# Fitting a nanobody to bacterial ribosomal protein bL21

A patch of β-strands edged with charged loops poses two chemical problems. A binder must cover exposed aromatic and aliphatic side chains, and it must approach the charges around them without burying or repelling any. The target here is the bacterial large ribosomal subunit protein bL21, and the binder is a 118-residue nanobody. All structures and binding effects below are computed predictions, not measurements.

Target sequence: MYAVVRLAGEQVFVKPDDIIEVPKLDVVEGSTIRCEDVLLFSDGKDVKVGRPLVDGVSVLAEVLEHGKARKVIVFKMKRRKNYRRKNGHRQGFTRLKIKEISA

Starting nanobody: QVQLVESGGGLVQAGGSLRLSCVVSGSISNVLMMGWYRQAPGKQRELVAAIFYDGGIGYVDSVKGRFTISKDNAKKTVYLQMNSLKPEDTADYFCNLVPEEDRREWVWGQGTQVTVSS

In silico complex, binder last:
Amino acid sequence: MYAVVRLAGEQVFVKPDDIIEVPKLDVVEGSTIRCEDVLLFSDGKDVKVGRPLVDGVSVLAEVLEHGKARKVIVFKMKRRKNYRRKNGHRQGFTRLKIKEISA
Amino acid sequence: QVQLVESGGGLVQAGGSLRLSCVVSGSISNVLMMGWYRQAPGKQRELVAAIFYDGGIGYVDSVKGRFTISKDNAKKTVYLQMNSLKPEDTADYFCNLVPEEDRREWVWGQGTQVTVSS
């Protein structure tokens, strides 16, 4: 079971029990949020693609913490660094635990 | 690093067919999703078709029965066979890949233009 959702302006692939990081959301740590912006859903048998959203599917996530991301992978292949804000992963983030995908 | 290069776009008459290819180069880790998106002028990029890590395949309703996504692991290539093309299929078509290890770094190709004339 998995979904592709829109969170914080980005498309994110999620599975139950995942811990993911997204651009910072204006939500309270420890709270639970429900994402209804589901672009795609699979129950493991069939894949449903939204137009643009899949009806009757939502993702429940617990807000674990907010922070500032530090990305270290840039040493491998692309060093261009350039510090355009949109490209920097050092912006604020929200860490979420995916509790369930309700269909 | 992973790079995607699309090819196979062009101008075709309505009712015609095209086959898009997306060659994956670089080191390939576990992949959660590979797919095709499209973007018409003035519109947002939308999913067309995707293949998932579990073998699941999804299509947007407007292309079901006309488009077929497939992959060839030996050639590291993902295809989109586009049959019975319509003018509304005109768009830039983009291949994408979602790696398991860094899901925020979706990988995109540069796109290949498909134009369907009546």

Numbering runs sequentially along each chain, without an antibody scheme. In the starting model, the nanobody's CDR1 residues Leu32 and Met33 rest on target Phe13. CDR2 covers target Tyr2 and Phe13, while CDR3 lies along target Val4 and Gln11 and reaches several acidic residues. Every swap is in the nanobody, and each design is built on, and compared with, the best design so far.

## Leu32→Pro/Tyr53→Arg

Leu32→Pro/Tyr53→Arg is predicted to destabilize the complex severely. Pro32 still touches target Phe13, but CDR2's Tyr53 lay against target Tyr2, Phe13 and Lys15, and arginine trades that packing for a positive charge near Lys15. Nanobody Arg103 also loses its hydrogen bond to the Phe13 backbone. Repulsion and lost packing are plausible causes, though proline may contribute.

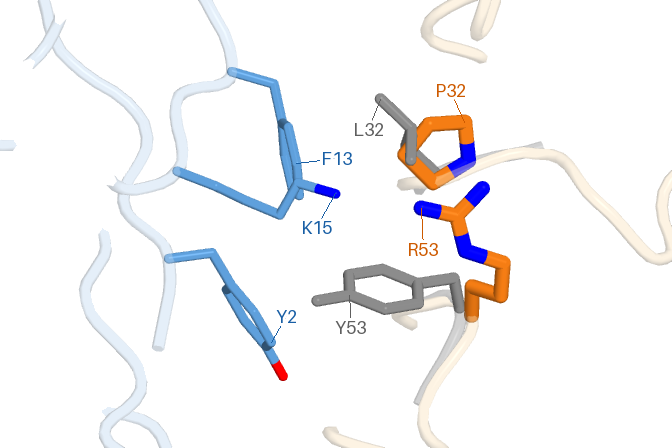
Leu32→Pro/Tyr53→Arg near target Tyr2, Phe13 and Lys15, with old side chains gray, new ones orange and target residues blue. Here and below, any dashes link polar atoms that lie close in one sampled model; a bond that most other predictions lack is treated as absent in the text.

## Leu32→Phe/Phe52→His

With Leu32→Phe/Phe52→His, predicted affinity falls steeply, and the nanobody cannot be placed reliably. CDR2's Phe52 covered target Tyr2, Phe13, Leu40 and Val47. Histidine may be too polar for that patch, or Phe32 too bulky beside it.

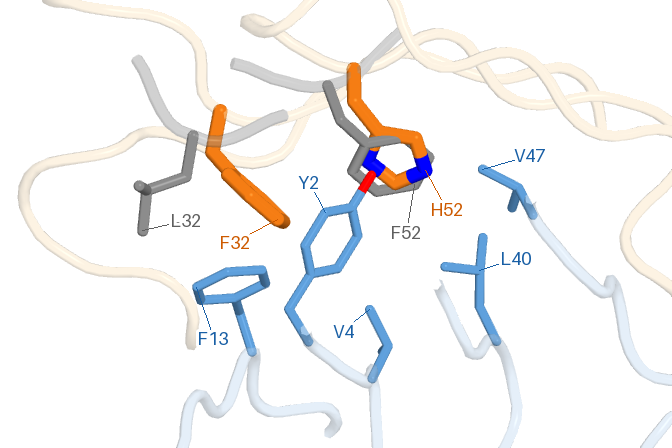
Leu32→Phe/Phe52→His near target Tyr2, Phe13, Leu40 and Val47.

## Leu32→Tyr/Tyr53→Arg

Leu32→Tyr/Tyr53→Arg is predicted to be very damaging, leaving the binding geometry uncertain. Both original residues touched target Phe13. A second loss with Arg53 casts suspicion on positive charge near target Lys15, but the larger residue at 32 confounds the comparison.

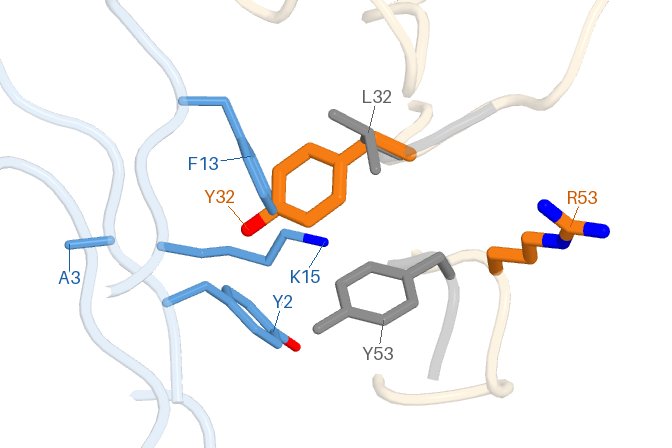
Leu32→Tyr/Tyr53→Arg laid onto the earlier pose, near target Tyr2, Phe13 and Lys15.

## Gly56→Leu/Arg104→Gln

Gly56→Leu/Arg104→Gln is predicted to stabilize the complex, and becomes the best design so far. In CDR2, glycine only grazed the target, whereas leucine lies against target Gly44, Lys45, Asp46 and Val47. In CDR3, Gln104 gives up arginine's salt bridge with target Glu10 and hydrogen-bonds to the Glu21 backbone. The added packing is an attractive explanation, although either swap could be responsible.

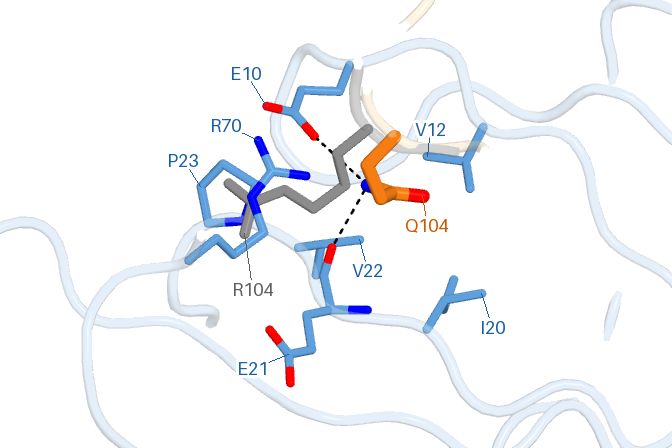
Arg104→Gln near target Glu10, Val12 and Glu21.

## Tyr53→Lys/Tyr59→Phe

The modelled interface deteriorates sharply with Tyr53→Lys/Tyr59→Phe, and no dependable pose emerges. Tyr59 in CDR2 only brushed target Val49, so the likelier cause is again exchanging the Tyr53 ring for a positive charge near target Lys15.

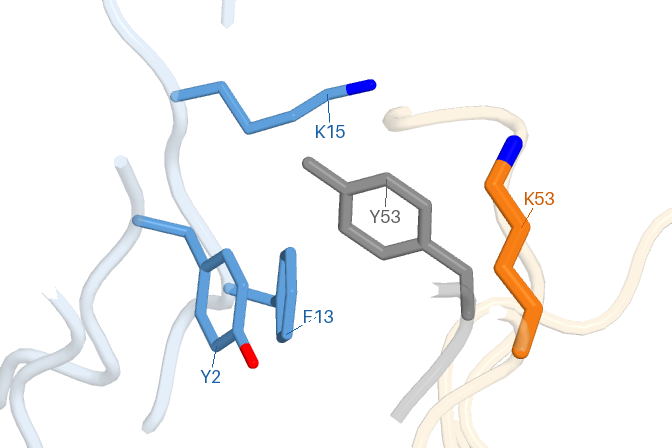
Tyr53→Lys laid onto the earlier pose, near target Tyr2, Phe13 and Lys15.

## Phe52→Ala/Leu56→Lys

Phe52→Ala/Leu56→Lys is predicted to impair binding. Ala52 reaches only target Tyr2, while nanobody Met33 and Leu47 pick up target Val4 and Leu40, respectively. Lys56 keeps target Lys45 and Val47 but loses Gly44 and Asp46. Both positions shed packing, so this design cannot tell us which matters.

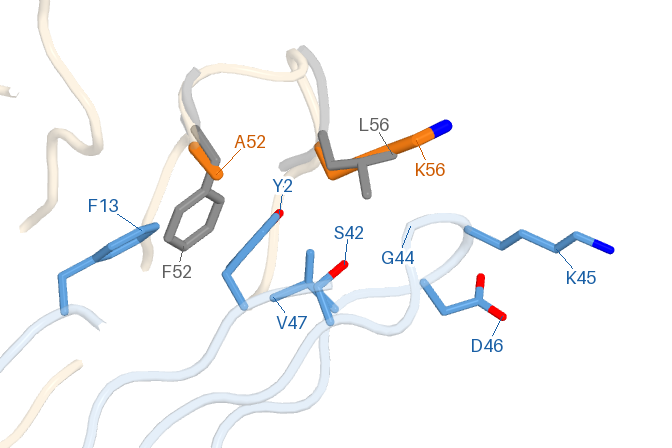
Phe52→Ala/Leu56→Lys near target Tyr2, Phe13 and the Gly44–Val47 stretch.

## Glu100→Asp

Predicted affinity rises with Glu100→Asp, which is carried forward. This CDR3 position had no steady contact, and the shorter aspartate only skims target Lys15. Notice the neighbours: Gln104 moves its hydrogen bond from the backbone of target Glu21 to that of Phe13, also packing against Phe13, while Arg103 loses its salt bridge with target Asp18. The benefit may come from a repositioned loop.

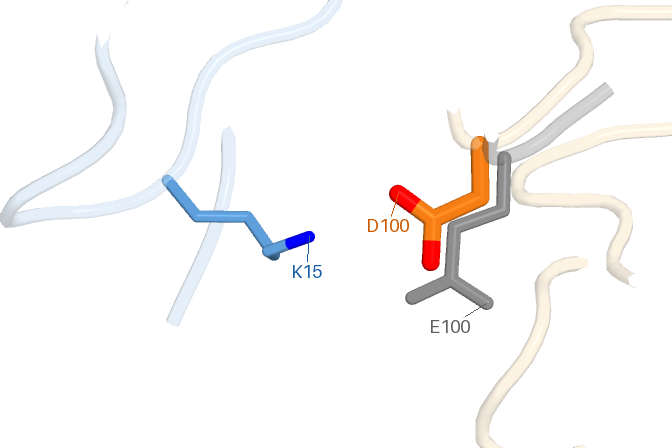
Glu100→Asp near target Lys15.

## Phe52→Ala

On its own, Phe52→Ala is predicted to be tolerated, but without a gain it is not kept. Position 52 loses target Phe13, Leu40 and Val47, while nanobody Met33 and Leu47 again find Val4 and Leu40, perhaps compensating. This points to Lys56 as the earlier liability, although that design lacked Asp100.

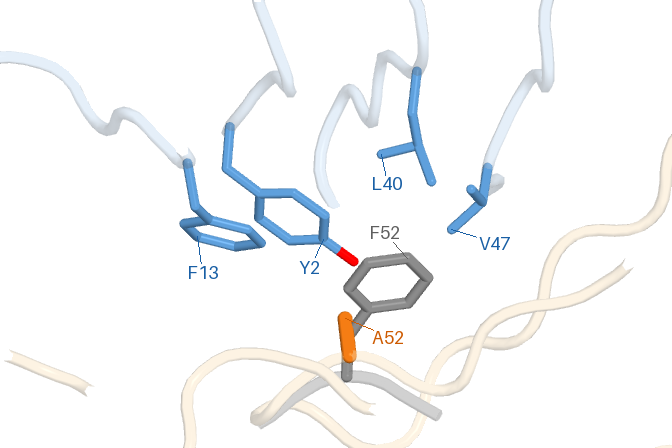
Phe52→Ala near target Tyr2, Phe13, Leu40 and Val47.

## Asp100→Glu/Asp102→Glu

Asp100→Glu/Asp102→Glu is predicted to impair binding greatly, with no trustworthy placement. Asp102 only lightly touched target Ile19, Ile20 and Glu21. The swaps preserve charge and one undoes the previous gain, suggesting that side-chain length matters in this part of CDR3.

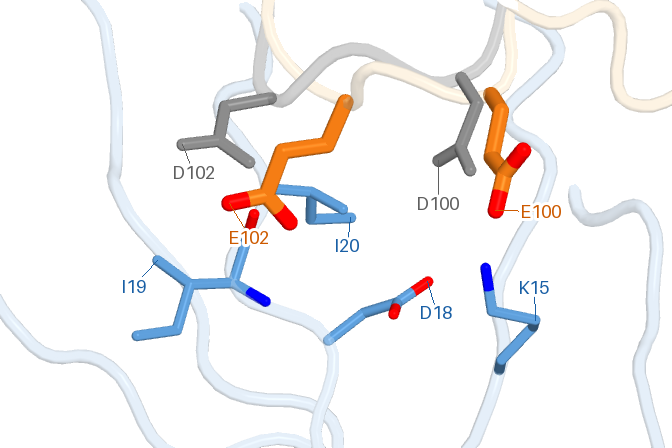
Asp100→Glu/Asp102→Glu laid onto the earlier pose, near target Lys15, Asp18, Ile19 and Ile20.

## Gly55→Glu/Pro99→Leu

Gly55→Glu/Pro99→Leu is predicted to be advantageous, giving a new best design so far. Neither position, in CDR2 and CDR3 respectively, touches the target steadily before or after, so contacts do not explain the gain. Replacing glycine or proline changes backbone freedom, which might alter loop shape.

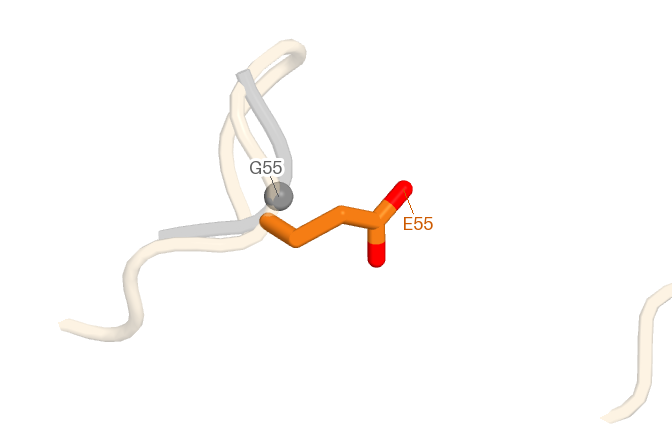
Gly55→Glu, with no target residue close enough to be drawn.

## Leu32→Asp

Leu32→Asp leaves predicted affinity essentially unchanged, so leucine stays. Aspartate keeps contact with target Phe13 and adds a salt bridge with target Lys15. The cost of stripping water from the charges may offset their attraction.

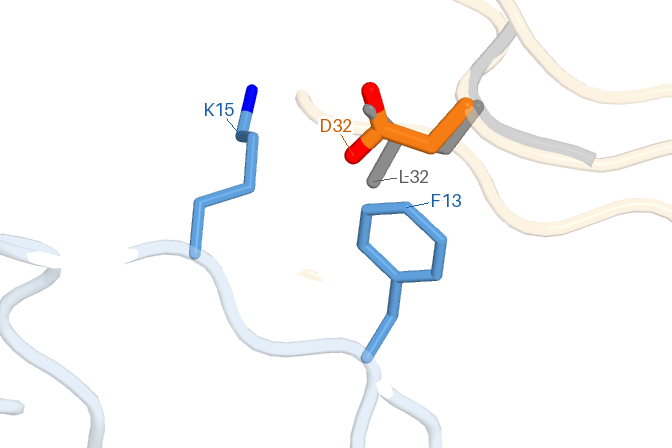
Leu32→Asp near target Phe13 and Lys15.

## Leu56→Phe

Leu56→Phe is predicted to destabilize the complex badly, and the pose becomes uncertain. Leucine fitted against target Gly44 through Val47. Since both side chains are hydrophobic, the larger, rigid ring probably has the wrong shape for this spot.

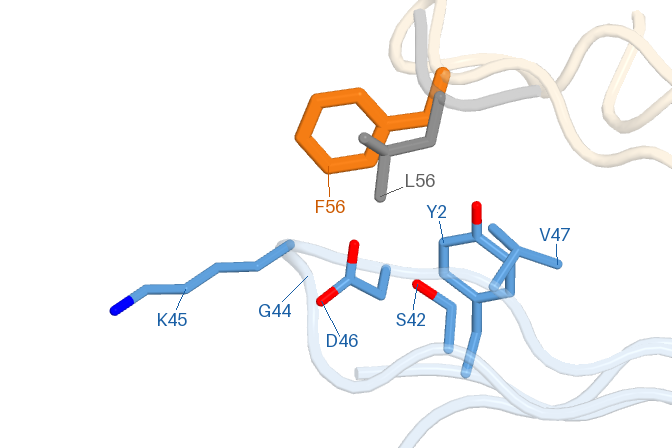
Leu56→Phe near target Ser42 and the Gly44–Val47 stretch.

## Leu32→Lys/Val98→Ile

Predicted affinity falls with Leu32→Lys/Val98→Ile. Ile98 in CDR3 meets target Phe13 more fully than valine did, but Lys32 brings positive charge near target Lys15. Nanobody Met33 also loses Phe13, and Tyr53 loses Lys15. Repulsion would fit the contrast with Asp32, though crowding by Ile98 remains possible.

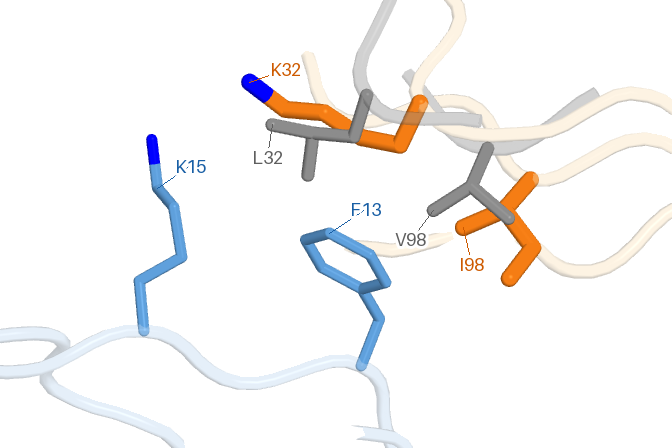
Leu32→Lys/Val98→Ile near target Phe13 and Lys15.

## Phe52→Leu

The modelled interface holds about steady with Phe52→Leu, which is not adopted. Leucine retains target Tyr2, Leu40 and Val47 but loses Phe13, and neighbouring contacts readjust. Together with the alanine result, this suggests that position 52 does not need a ring.

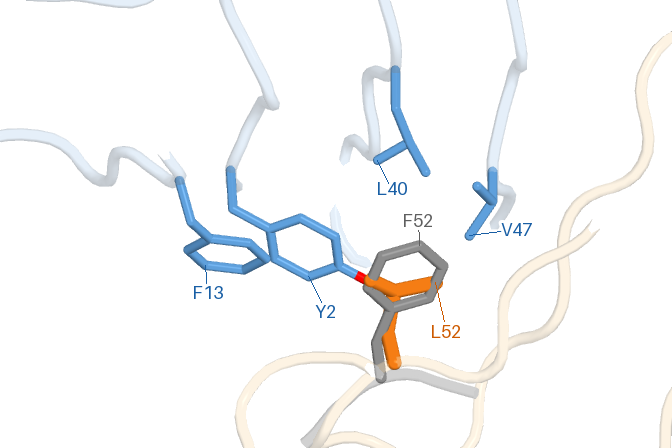
Phe52→Leu near target Tyr2, Phe13, Leu40 and Val47.

## Leu32→Phe/Gly58→Asp

Leu32→Phe/Gly58→Asp is predicted to be highly damaging, with no reliable docking. Gly58 in CDR2 grazed target Val47 and Val49, an unwelcoming setting for a charge. Every aromatic tried at 32 accompanies a large loss, but always alongside another swap.

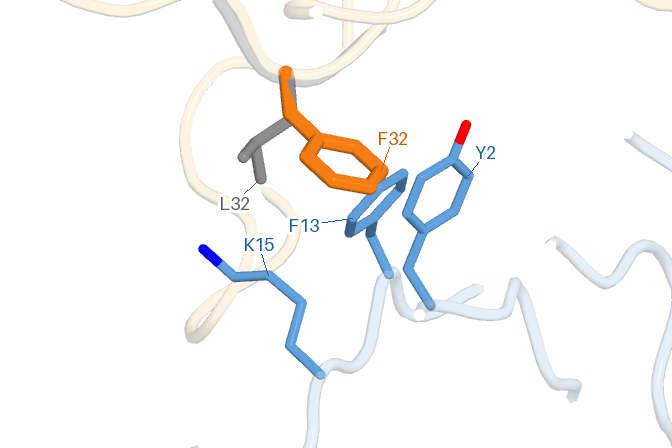
Leu32→Phe laid onto the earlier pose, near target Tyr2, Phe13 and Lys15.

## Asp54→Asn

Asp54→Asn is predicted to impair binding. Both versions of this CDR2 residue touch and hydrogen-bond to target Tyr2, so the contacts alone give no explanation. A charged carboxylate may simply accept a stronger hydrogen bond than a neutral amide does.

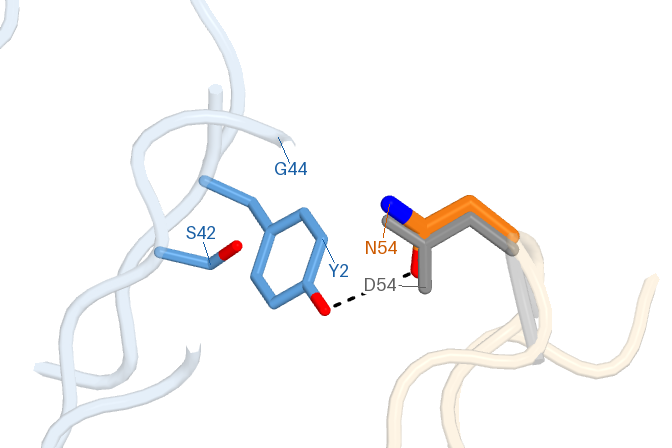
Asp54→Asn near target Tyr2, Ser42 and Gly44.

## Leu32→Ile/Gln104→Val

With Leu32→Ile/Gln104→Val, the modelled interface deteriorates greatly and the nanobody shifts. Ile32 adds target Val4 and Leu40. Val104 lies along target Val4 and Gln11 through Phe13, forming a backbone hydrogen bond with Gln11. However, Gln104's bond to the Phe13 backbone disappears, as do nanobody Tyr37's bond to Gln11, Met33's contact with Phe13 and Phe52's with Tyr2. The new contacts apparently do not repay those displaced.

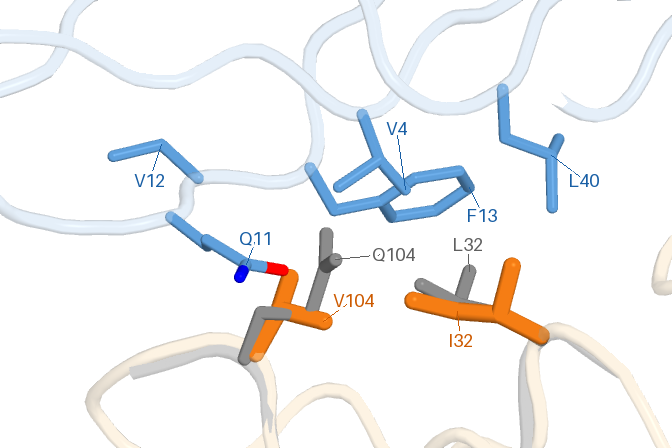
Leu32→Ile/Gln104→Val, with the old binder laid onto the new pose, near target Val4, Gln11, Phe13 and Leu40.

## Leu56→Ala/Gln104→Arg

Predicted affinity drops sharply with Leu56→Ala/Gln104→Arg. Alanine gives up leucine's fit against target Gly44 through Val47, and Arg104 leaves target Phe13 for a salt bridge with Glu21. Nanobody Arg103 regains its bridge to target Asp18 but again sits near Lys15. The restored bridges seem unable to replace the lost packing and backbone hydrogen bond.

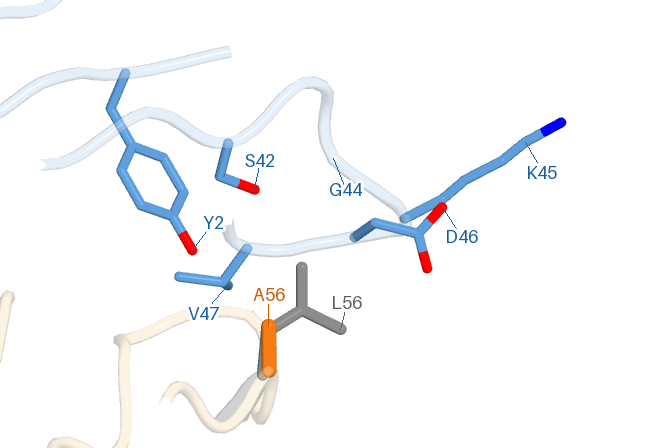
Leu56→Ala near target Tyr2 and the Gly44–Val47 stretch.

## The final design

The best design overall carries Gly55→Glu/Gly56→Leu/Pro99→Leu/Glu100→Asp/Arg104→Gln. It is predicted to bind far better than the starting nanobody, with a confidently modelled interface.

Final nanobody: QVQLVESGGGLVQAGGSLRLSCVVSGSISNVLMMGWYRQAPGKQRELVAAIFYDELIGYVDSVKGRFTISKDNAKKTVYLQMNSLKPEDTADYFCNLVLDEDRQEWVWGQGTQVTVSS

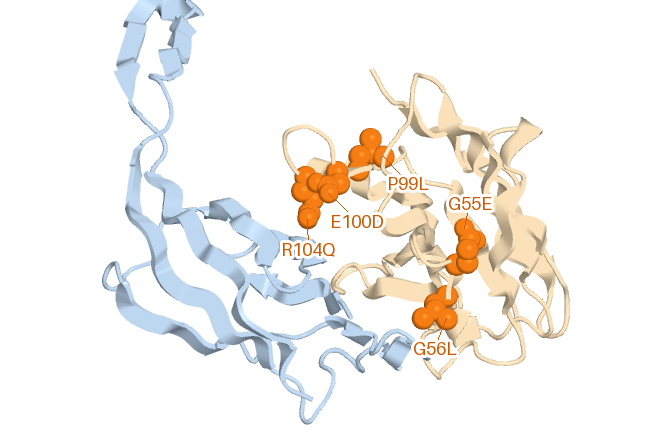
The final complex, with the target pale blue, the nanobody pale orange and side chains that differ from the start as orange spheres.

## What this target wants from a binder

The predictions favor covering target Tyr2 and Phe13, with tyrosine at nanobody position 53 and aspartate at 54. Position 52 accepts phenylalanine, leucine or alanine, and position 32 accepts leucine or aspartate. Against target Gly44 through Val47, they favor leucine at 56, a medium-sized aliphatic side chain.

In CDR3, they favor the short acidic Asp100 and a neutral Gln104 that hydrogen-bonds to the Phe13 backbone. Nanobody Trp106 on target Val4, Gln11 and Val12, Tyr37 bonded to Gln11, and Leu47 and Val60 on Val49 complete the interface, though none was varied. Glu55 and Leu99 help as a pair, for reasons that remain unclear.

The predictions argue against a ring at 56 and, less cleanly because those swaps came in pairs, against aromatics at 32, longer acids in CDR3 and positive charge near target Lys15. They give little reason to trade established packing or backbone hydrogen bonds for salt bridges.